# Reading side-chain swaps in a minibinder for a Pseudomonas phage replication protein

The target is a phage replication protein from Pseudomonas, or possibly one domain of it.

Target sequence: MARARNIKPGFFKNEMLAELAAFDRLLFIGLWCLADREGRIEDRPKRIKMELFPCDDYQVEQGLTALEKAGFIERFAVAGWAVIEVLNFTKHQNPHGTEKDGALPDRHGELTVHERKKNGYVTGSKRKVHVNPLVDKVNPPMENALIHRFTDSPIPDS

Starting binder: GLPPRNPDDFDDLSEEEFREYQRALAAGGLDELQRYLAQVQPDWSPSDVRVFALYIRIRARRAAQ

Predicted starting complex, target first:
Amino acid sequence: MARARNIKPGFFKNEMLAELAAFDRLLFIGLWCLADREGRIEDRPKRIKMELFPCDDYQVEQGLTALEKAGFIERFAVAGWAVIEVLNFTKHQNPHGTEKDGALPDRHGELTVHERKKNGYVTGSKRKVHVNPLVDKVNPPMENALIHRFTDSPIPDS
Amino acid sequence: GLPPRNPDDFDDLSEEEFREYQRALAAGGLDELQRYLAQVQPDWSPSDVRVFALYIRIRARRAAQ
């Protein structure tokens, strides 16, 4: 389902983060785990609430607003997708070379496609591929990256 | 069957729909509930099914005391 991500000690000492509510800071960490290798998550607050805070009364939308205001995430809609992007994700996280490409576009409607060797490792080269517009989100692309992000065991659910 | 629903609409689940999901959960646990959800909501992704099933399980536990 989610991926393991690193928490650096400087996270707890960042002044802008330290002034946020504790649950807002936990939300930010949780978003890293839900994010694809480009730092993008589907902007589905009720889904995120169930994924990260299934038993809490926490208002995820309020936390997303606070994180965006503080400059840690950006929320946008493009080509029928609603997207949260964790800013500077690739600078602060080092996704494993075999992590699959994400299925979510950037703010310009472009997917990031990594060039890969036969063994699945990224070469360091990447390109942008423009997505087809979606009129609504009834059938968003469900590429391998989203499926893999939601299965954290060797055996898929059901 | 049940009408199509948005997998993120947890708050407007009718008592009738909830009881249907509870029956599936009681009959065969989380596995049966997930199978039932996938049948009645064929447009849902596997992760939509899993997350919604988790919601039903939590709600059912709280209702049972």

All structures and binding effects here are computed predictions, not laboratory measurements.

## D8Y + I58L

Binder Asp8 forms a salt bridge with target Arg44, while binder Ile58 rests against target Pro54 and Cys55. What do tyrosine and leucine do here?

Predicted affinity falls sharply against the starting design, our first reference. No reliable complex emerges, and either swap could be responsible.

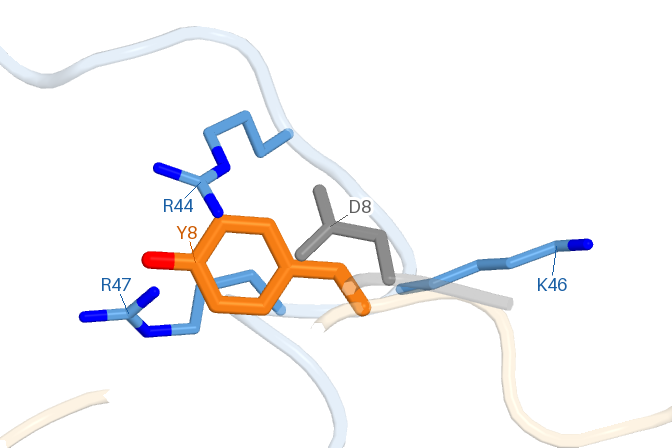
D8Y overlaid on the reference pose near target Arg44, Lys46 and Arg47, with the old side chain gray, the new orange and target residues blue. Here and below, any dashes link polar atoms that lie close in one sampled model; the discussion ignores those that don't recur across predictions.

## D9R + D48Y

Binder Asp9 grazes target Lys46, and binder Asp48 pairs with target Arg44 and Arg47. How does replacing both acids play out?

The mutant comes out far behind in the prediction, its placement uncertain. Removing negative charge and adding positive charge probably suits this basic patch poorly.

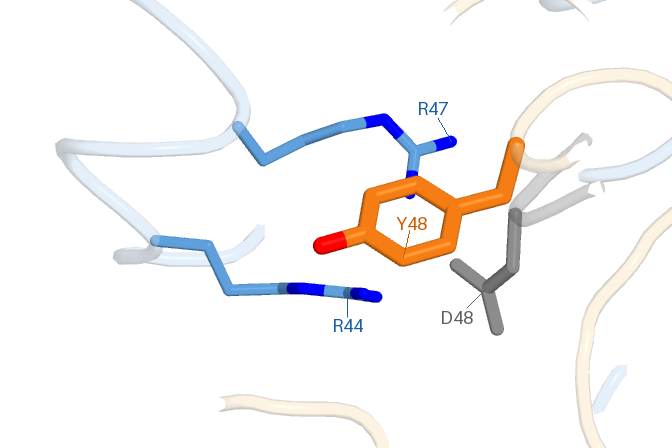
D48Y overlaid on the reference pose near target Arg44 and Arg47.

## S47K + R62F

Binder Ser47 hydrogen-bonds to target Arg47, and binder Arg62 to the backbone of target Cys55. What follows from lysine and phenylalanine?

These swaps are predicted to weaken binding greatly, leaving no dependable pose. Lysine may repel the target's arginine, and phenylalanine's ring cannot donate a conventional hydrogen bond.

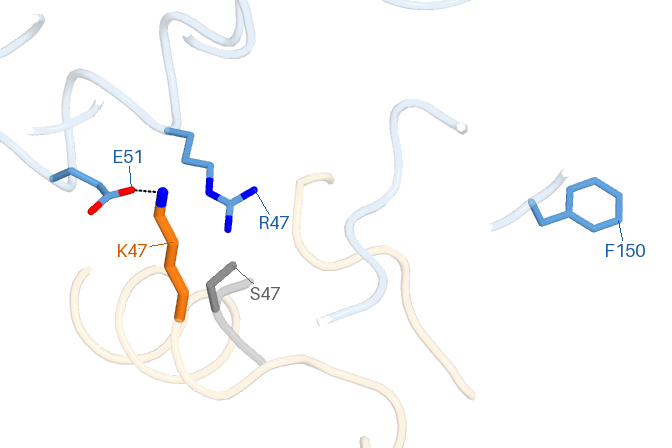
S47K beside target Arg47, Glu51 and Phe150.

## R50K + V51A

Binder Arg50 has no lasting target contact, whereas binder Val51 nestles against target Arg47, Met50 and Glu51. Does shortening both matter?

Predicted affinity drops steeply, and the docking becomes unreliable. Alanine may leave a gap where valine sat, though that swap is not tested alone.

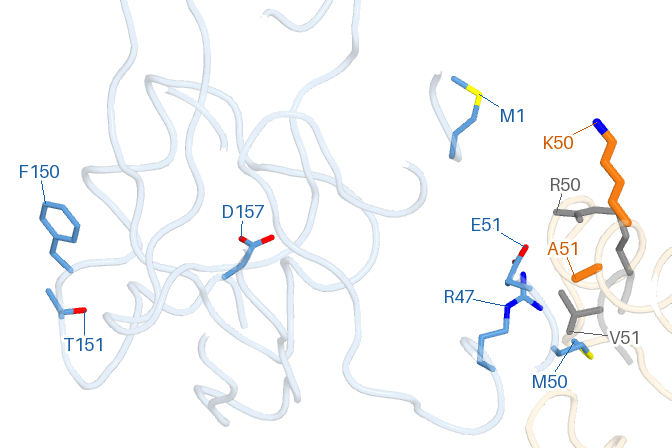
V51A and R50K with target residues including Arg47, Met50 and Glu51.

## D48Q + V51S

What if binder Asp48, partner of target Arg44 and Arg47, becomes glutamine, while binder Val51, beside target Met50, becomes serine?

The mutant is predicted to bind far more weakly, with no convincing pose. Lost charge pairing and lost nonpolar bulk are both plausible causes.

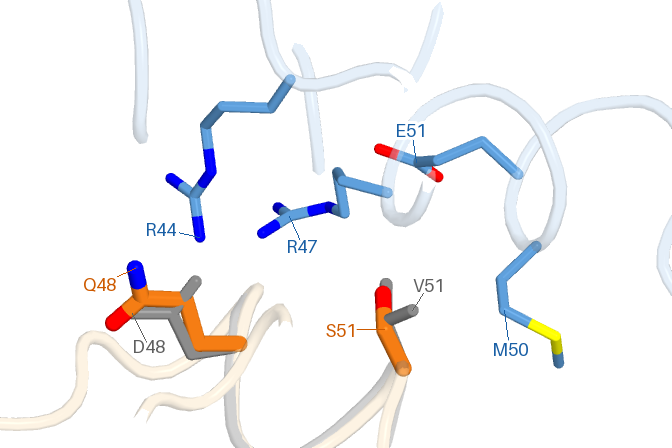
V51S and D48Q overlaid on the reference pose near target Arg44, Arg47, Met50 and Glu51.

## F10D + D11E

Binder Phe10 lies against target Lys46 and Met50, and binder Asp11 pairs with that lysine. How does a more acidic loop fare?

It finishes far behind in the prediction, without a trustworthy placement. Glutamate keeps the charge, so suspicion leans toward losing the phenyl ring.

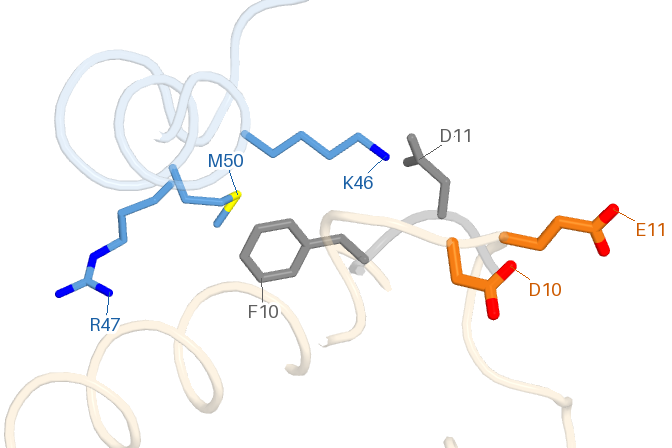
F10D and D11E overlaid on the reference pose near target Lys46, Arg47 and Met50.

## F10W + R62W

Binder Phe10 touches target Lys46 and Met50, while binder Arg62 bonds to target Cys55's backbone. What does tryptophan do at both sites?

Predicted affinity plunges, and no clear arrangement results. The larger ring may crowd the loop, or arginine's reach may be missed.

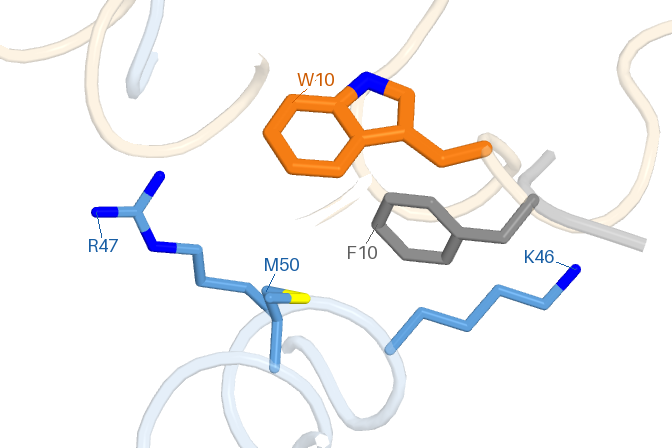
F10W beside target Lys46, Arg47 and Met50.

## F10A + Q34N + Y55L

Binder Phe10 and Tyr55 both touch target Met50, while binder Gln34 has no regular partner. What comes of making all three smaller?

The swaps are predicted to weaken binding severely, and the pose is uncertain. Stripping aromatic cover from the target's methionine is a likely cost.

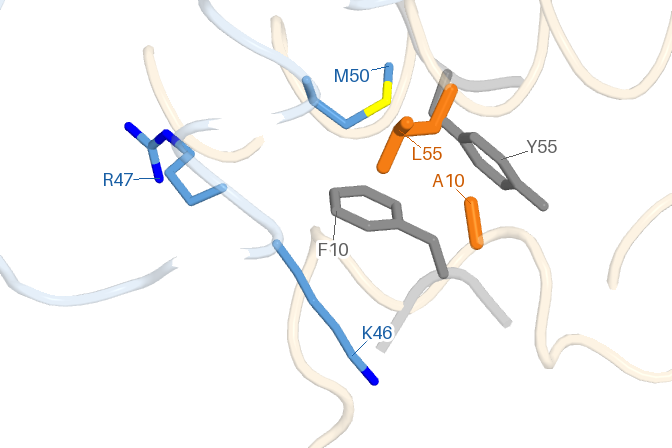
F10A and Y55L overlaid on the reference pose near target Lys46, Arg47 and Met50.

## N6D + L54W

Binder Asn6 makes no lasting contact, and binder Leu54 only brushes target Met50 and Pro54. How do aspartate and tryptophan compare?

Predicted affinity rises, and this mutant becomes the reference. In a shifted pose, binder Trp54 lies against both target residues and hydrogen-bonds to Met50's backbone, while binder Asp6 remains unpaired. The broad ring probably fills space leucine left open, although the swaps are not separated.

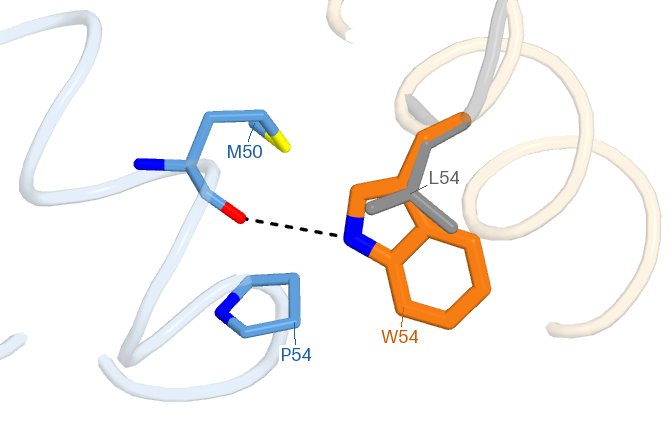
L54W near target Met50 and Pro54, with the old binder overlaid on the new pose.

## D8F + Q34E

Binder Asp8 still pairs with target Arg44, and binder Gln34 lacks a partner. Where do phenylalanine and glutamate lead?

The mutant comes out ahead in the prediction and is the new reference. The pose shifts: binder Phe8 meets target Arg47 and Met50, while binder Glu34 stays unengaged. Binder Asp6 takes over the Arg44 salt bridge, perhaps freeing position 8 for a ring; it was absent when tyrosine was tried there.

Binder Phe52 also reaches target Met50, and binder Trp54 target Glu51. Trp54's hydrogen bond disappears, as do binder Phe10's packing with target Lys46 and binder Val51's with Met50.

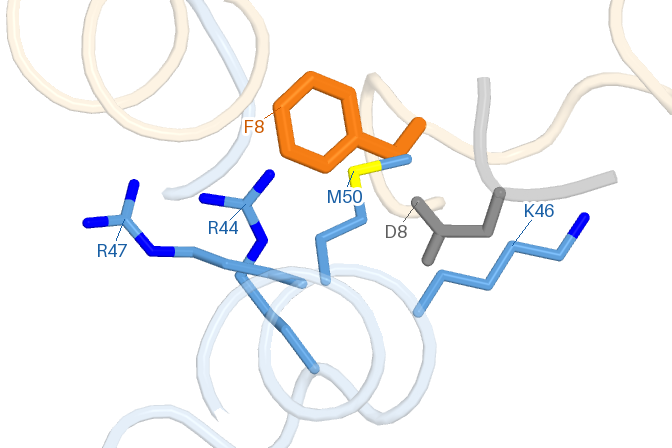
D8F beside target Arg44, Lys46, Arg47 and Met50.

## P46V + D48P

Binder Pro46 has no steady partner, while binder Asp48 bridges target Arg44 and Arg47. What happens with valine and proline?

Predicted affinity collapses, with no reliable docking. Proline removes the charge, like the earlier replacements of Asp48, and may distort the binder's third helix.

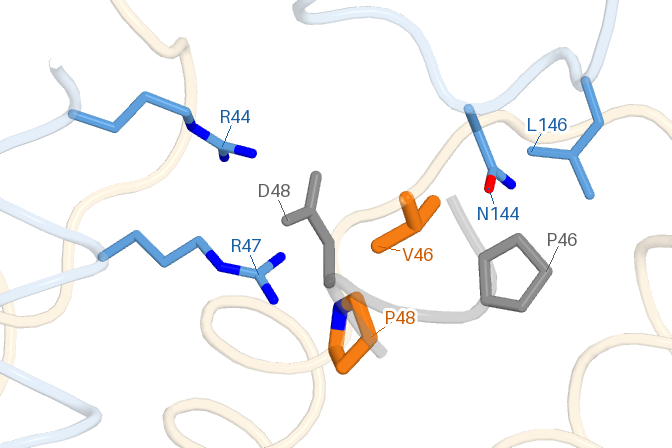
D48P and P46V overlaid on the reference pose near target Arg44, Arg47, Asn144 and Leu146.

## S47Q + F52E + I58L

Binder Ser47, Phe52 and Ile58 contact target Arg47, Met50 and Pro54, respectively. How does this triple swap fare?

It is predicted to bind much more weakly, and its position is unresolved. Glutamate seems a poor neighbor for methionine, and glutamine may be too long for serine's place.

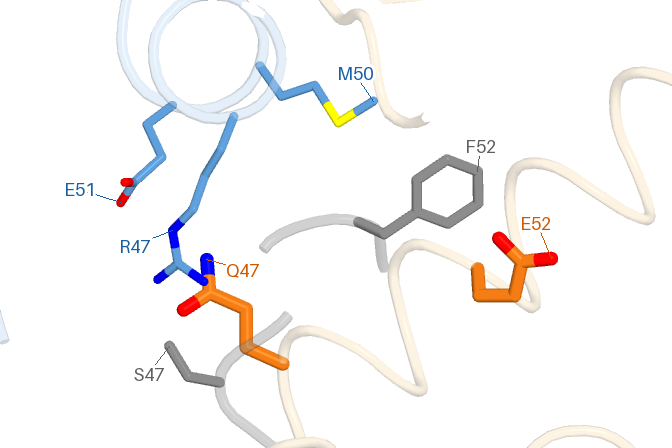
S47Q and F52E overlaid on the reference pose near target Arg47, Met50 and Glu51.

## D43S + F52Q + I58L

Binder Asp43 has no lasting contact, while binder Phe52 and Ile58 touch target Met50 and Pro54. What do serine, glutamine and leucine bring?

The mutant trails badly in the prediction, with no credible pose. Polarity at binder position 52 may be the trouble. Leucine at 58 also recurs in steep losses, but never alone.

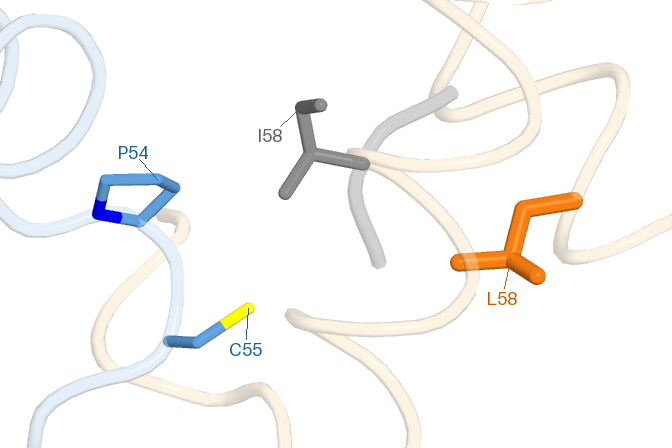
I58L overlaid on the reference pose near target Pro54 and Cys55.

## P3I + R50Q

Neither binder Pro3 nor binder Arg50 consistently touches the target. Do isoleucine and glutamine make a difference?

The pair is predicted to strengthen binding and is carried forward as the reference. The pose shifts, and binder Ile3 settles against target Ala77, Trp81 and Ala82, while binder Gln50 finds no firm contact. Covering this nonpolar patch plausibly helps, though removing arginine's charge could too.

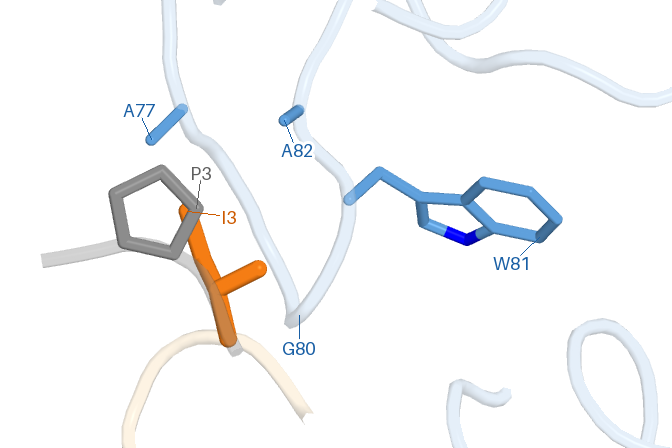
P3I near target Ala77, Gly80, Trp81 and Ala82, with the old binder overlaid on the new pose.

## D11W + P46W + V51Q

Binder Asp11 now just skims target Lys46, binder Pro46 is unengaged, and binder Val51 touches target Arg47 and Glu51. What does enlarging all three do?

Predicted affinity falls a long way, and no dependable complex forms. Valine's compact, nonpolar shape may again be missed, but either tryptophan could also interfere.

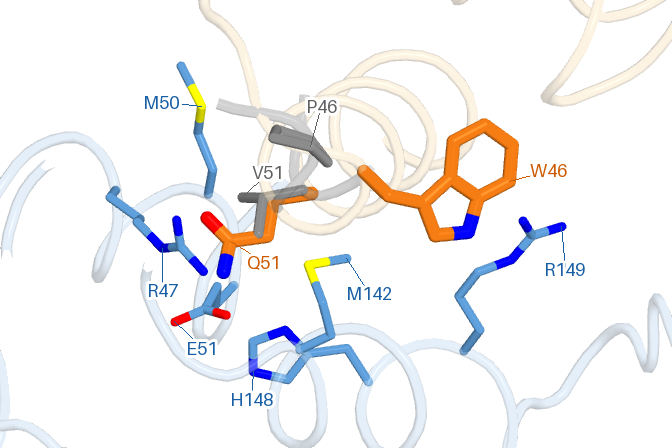
V51Q and P46W overlaid on the reference pose near target residues including Arg47, Glu51 and His148.

## I3Y + D11E

Binder Ile3 covers target Ala77, Trp81 and Ala82, and binder Asp11 grazes target Lys46. How do tyrosine and glutamate compare?

The mutant comes out behind in the prediction. In a shifted pose, binder Tyr3 leaves the patch to hydrogen-bond with target Glu42 and lean on Arg44; binder Glu11 still only grazes Lys46. Binder Pro4 loses target Gly80, while binder Ile58 gains target Cys55. The new contacts apparently do not repay the lost nonpolar ones.

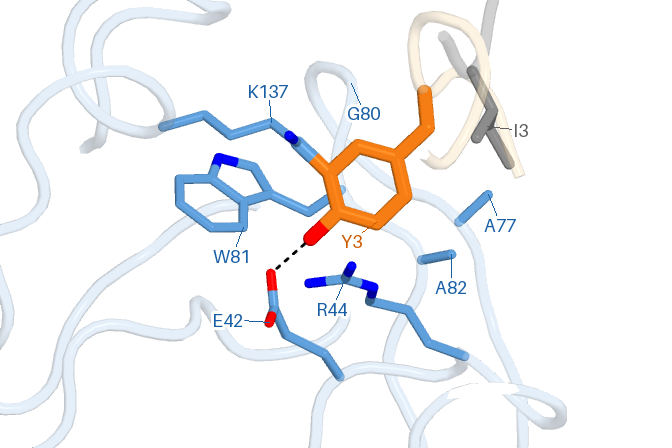
I3Y with target residues including Glu42, Arg44, Ala77, Trp81 and Ala82.

## L30Y + R57Y

Binder Leu30 has no regular target contact. Binder Arg57 touches target Ile155, hydrogen-bonds to its backbone and pairs with target Asp157. What if both become tyrosine?

Predicted affinity is essentially unchanged, so the reference stays. Neither tyrosine holds a contact, but binder Trp54 regains its bond to target Met50's backbone and binder Ile58 reaches target Cys55. Either these compensate, or the arginine contributed little.

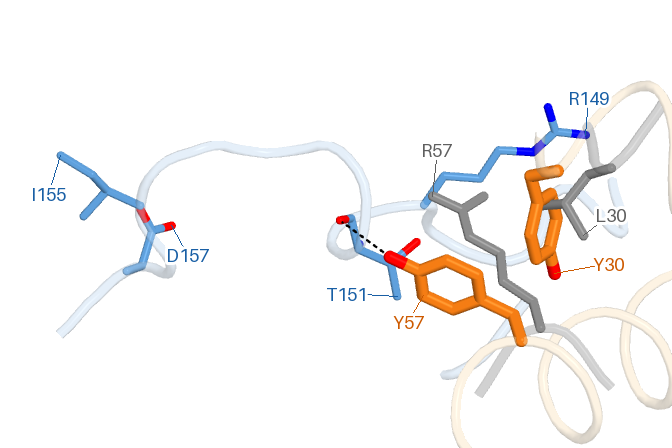
R57Y and L30Y with target Arg149, Thr151, Ile155 and Asp157.

## P46L + F52N

Binder Pro46 lacks a target partner, and binder Phe52 rests against target Met50. What do leucine and asparagine change?

The mutant is predicted to bind far more weakly, its docking uncertain. Another polar residue at 52 may be to blame, or proline may be needed to start the binder's helix.

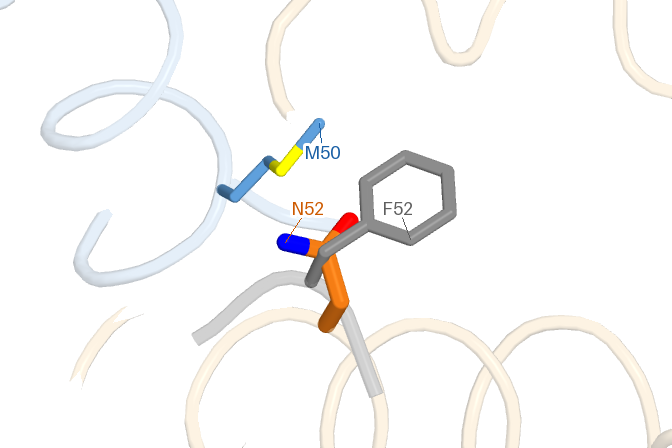
F52N beside target Met50.

## L2P + V49I + I58V

Binder Leu2 brushes target Gly80, binder Val49 has no steady contact, and binder Ile58 touches target Pro54. How do these swaps add up?

Predicted affinity rises, making this the reference. The binder's Pro2, Ile49 and Val58 behave much like their predecessors, and its Pro4 loses target Gly80. The contacts do not explain the gain.

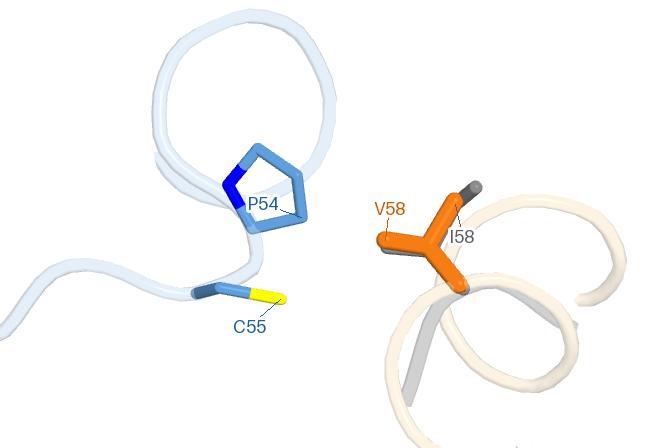
I58V beside target Pro54 and Cys55.

## What this target wants

That last mutant is the best overall, far ahead of the start in the prediction, with a confidently modelled interface. It carries L2P + P3I + N6D + D8F + Q34E + V49I + R50Q + L54W + I58V.

Final binder: GPIPRDPFDFDDLSEEEFREYQRALAAGGLDELERYLAQVQPDWSPSDIQVFAWYIRVRARRAAQ

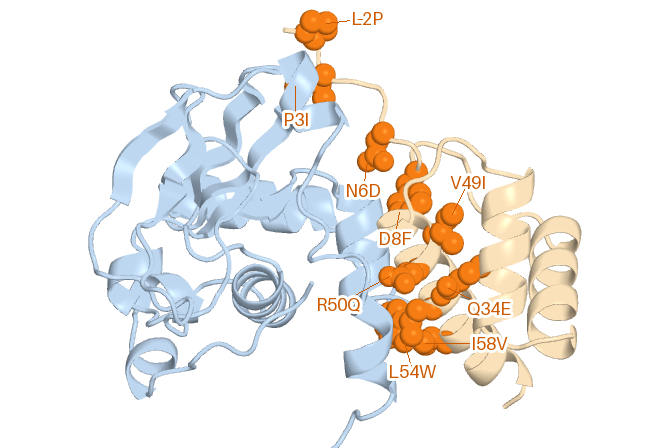
The final complex, with the target pale blue, the binder pale orange and side chains changed from the start as orange spheres.

Because swaps always came in groups, preferences at single positions are inferences. The predictions favor acids facing the target's basic patch: binder Asp6 with target Arg44, Asp48 with Arg44 and Arg47, and Asp9 with Lys46. Small Ser47 on the binder adds a hydrogen bond to target Arg47.

They also favor aromatic cover, with binder Phe8, Phe52 and Tyr55 around target Met50, and binder Trp54 against target Glu51 and Pro54. Compact, branched side chains suit binder positions 51 and 58, and isoleucine at 3 suits the nonpolar patch around target Trp81. Binder Phe10, whose backbone now bonds to target Lys46, and binder Arg62, bonded to target Cys55's backbone, appear worth keeping.

The predictions argue against removing the binder's Asp48 charge, enlarging Ser47, replacing Pro46 or Val51, or placing a polar residue at 52, tyrosine at 3 or leucine at 58.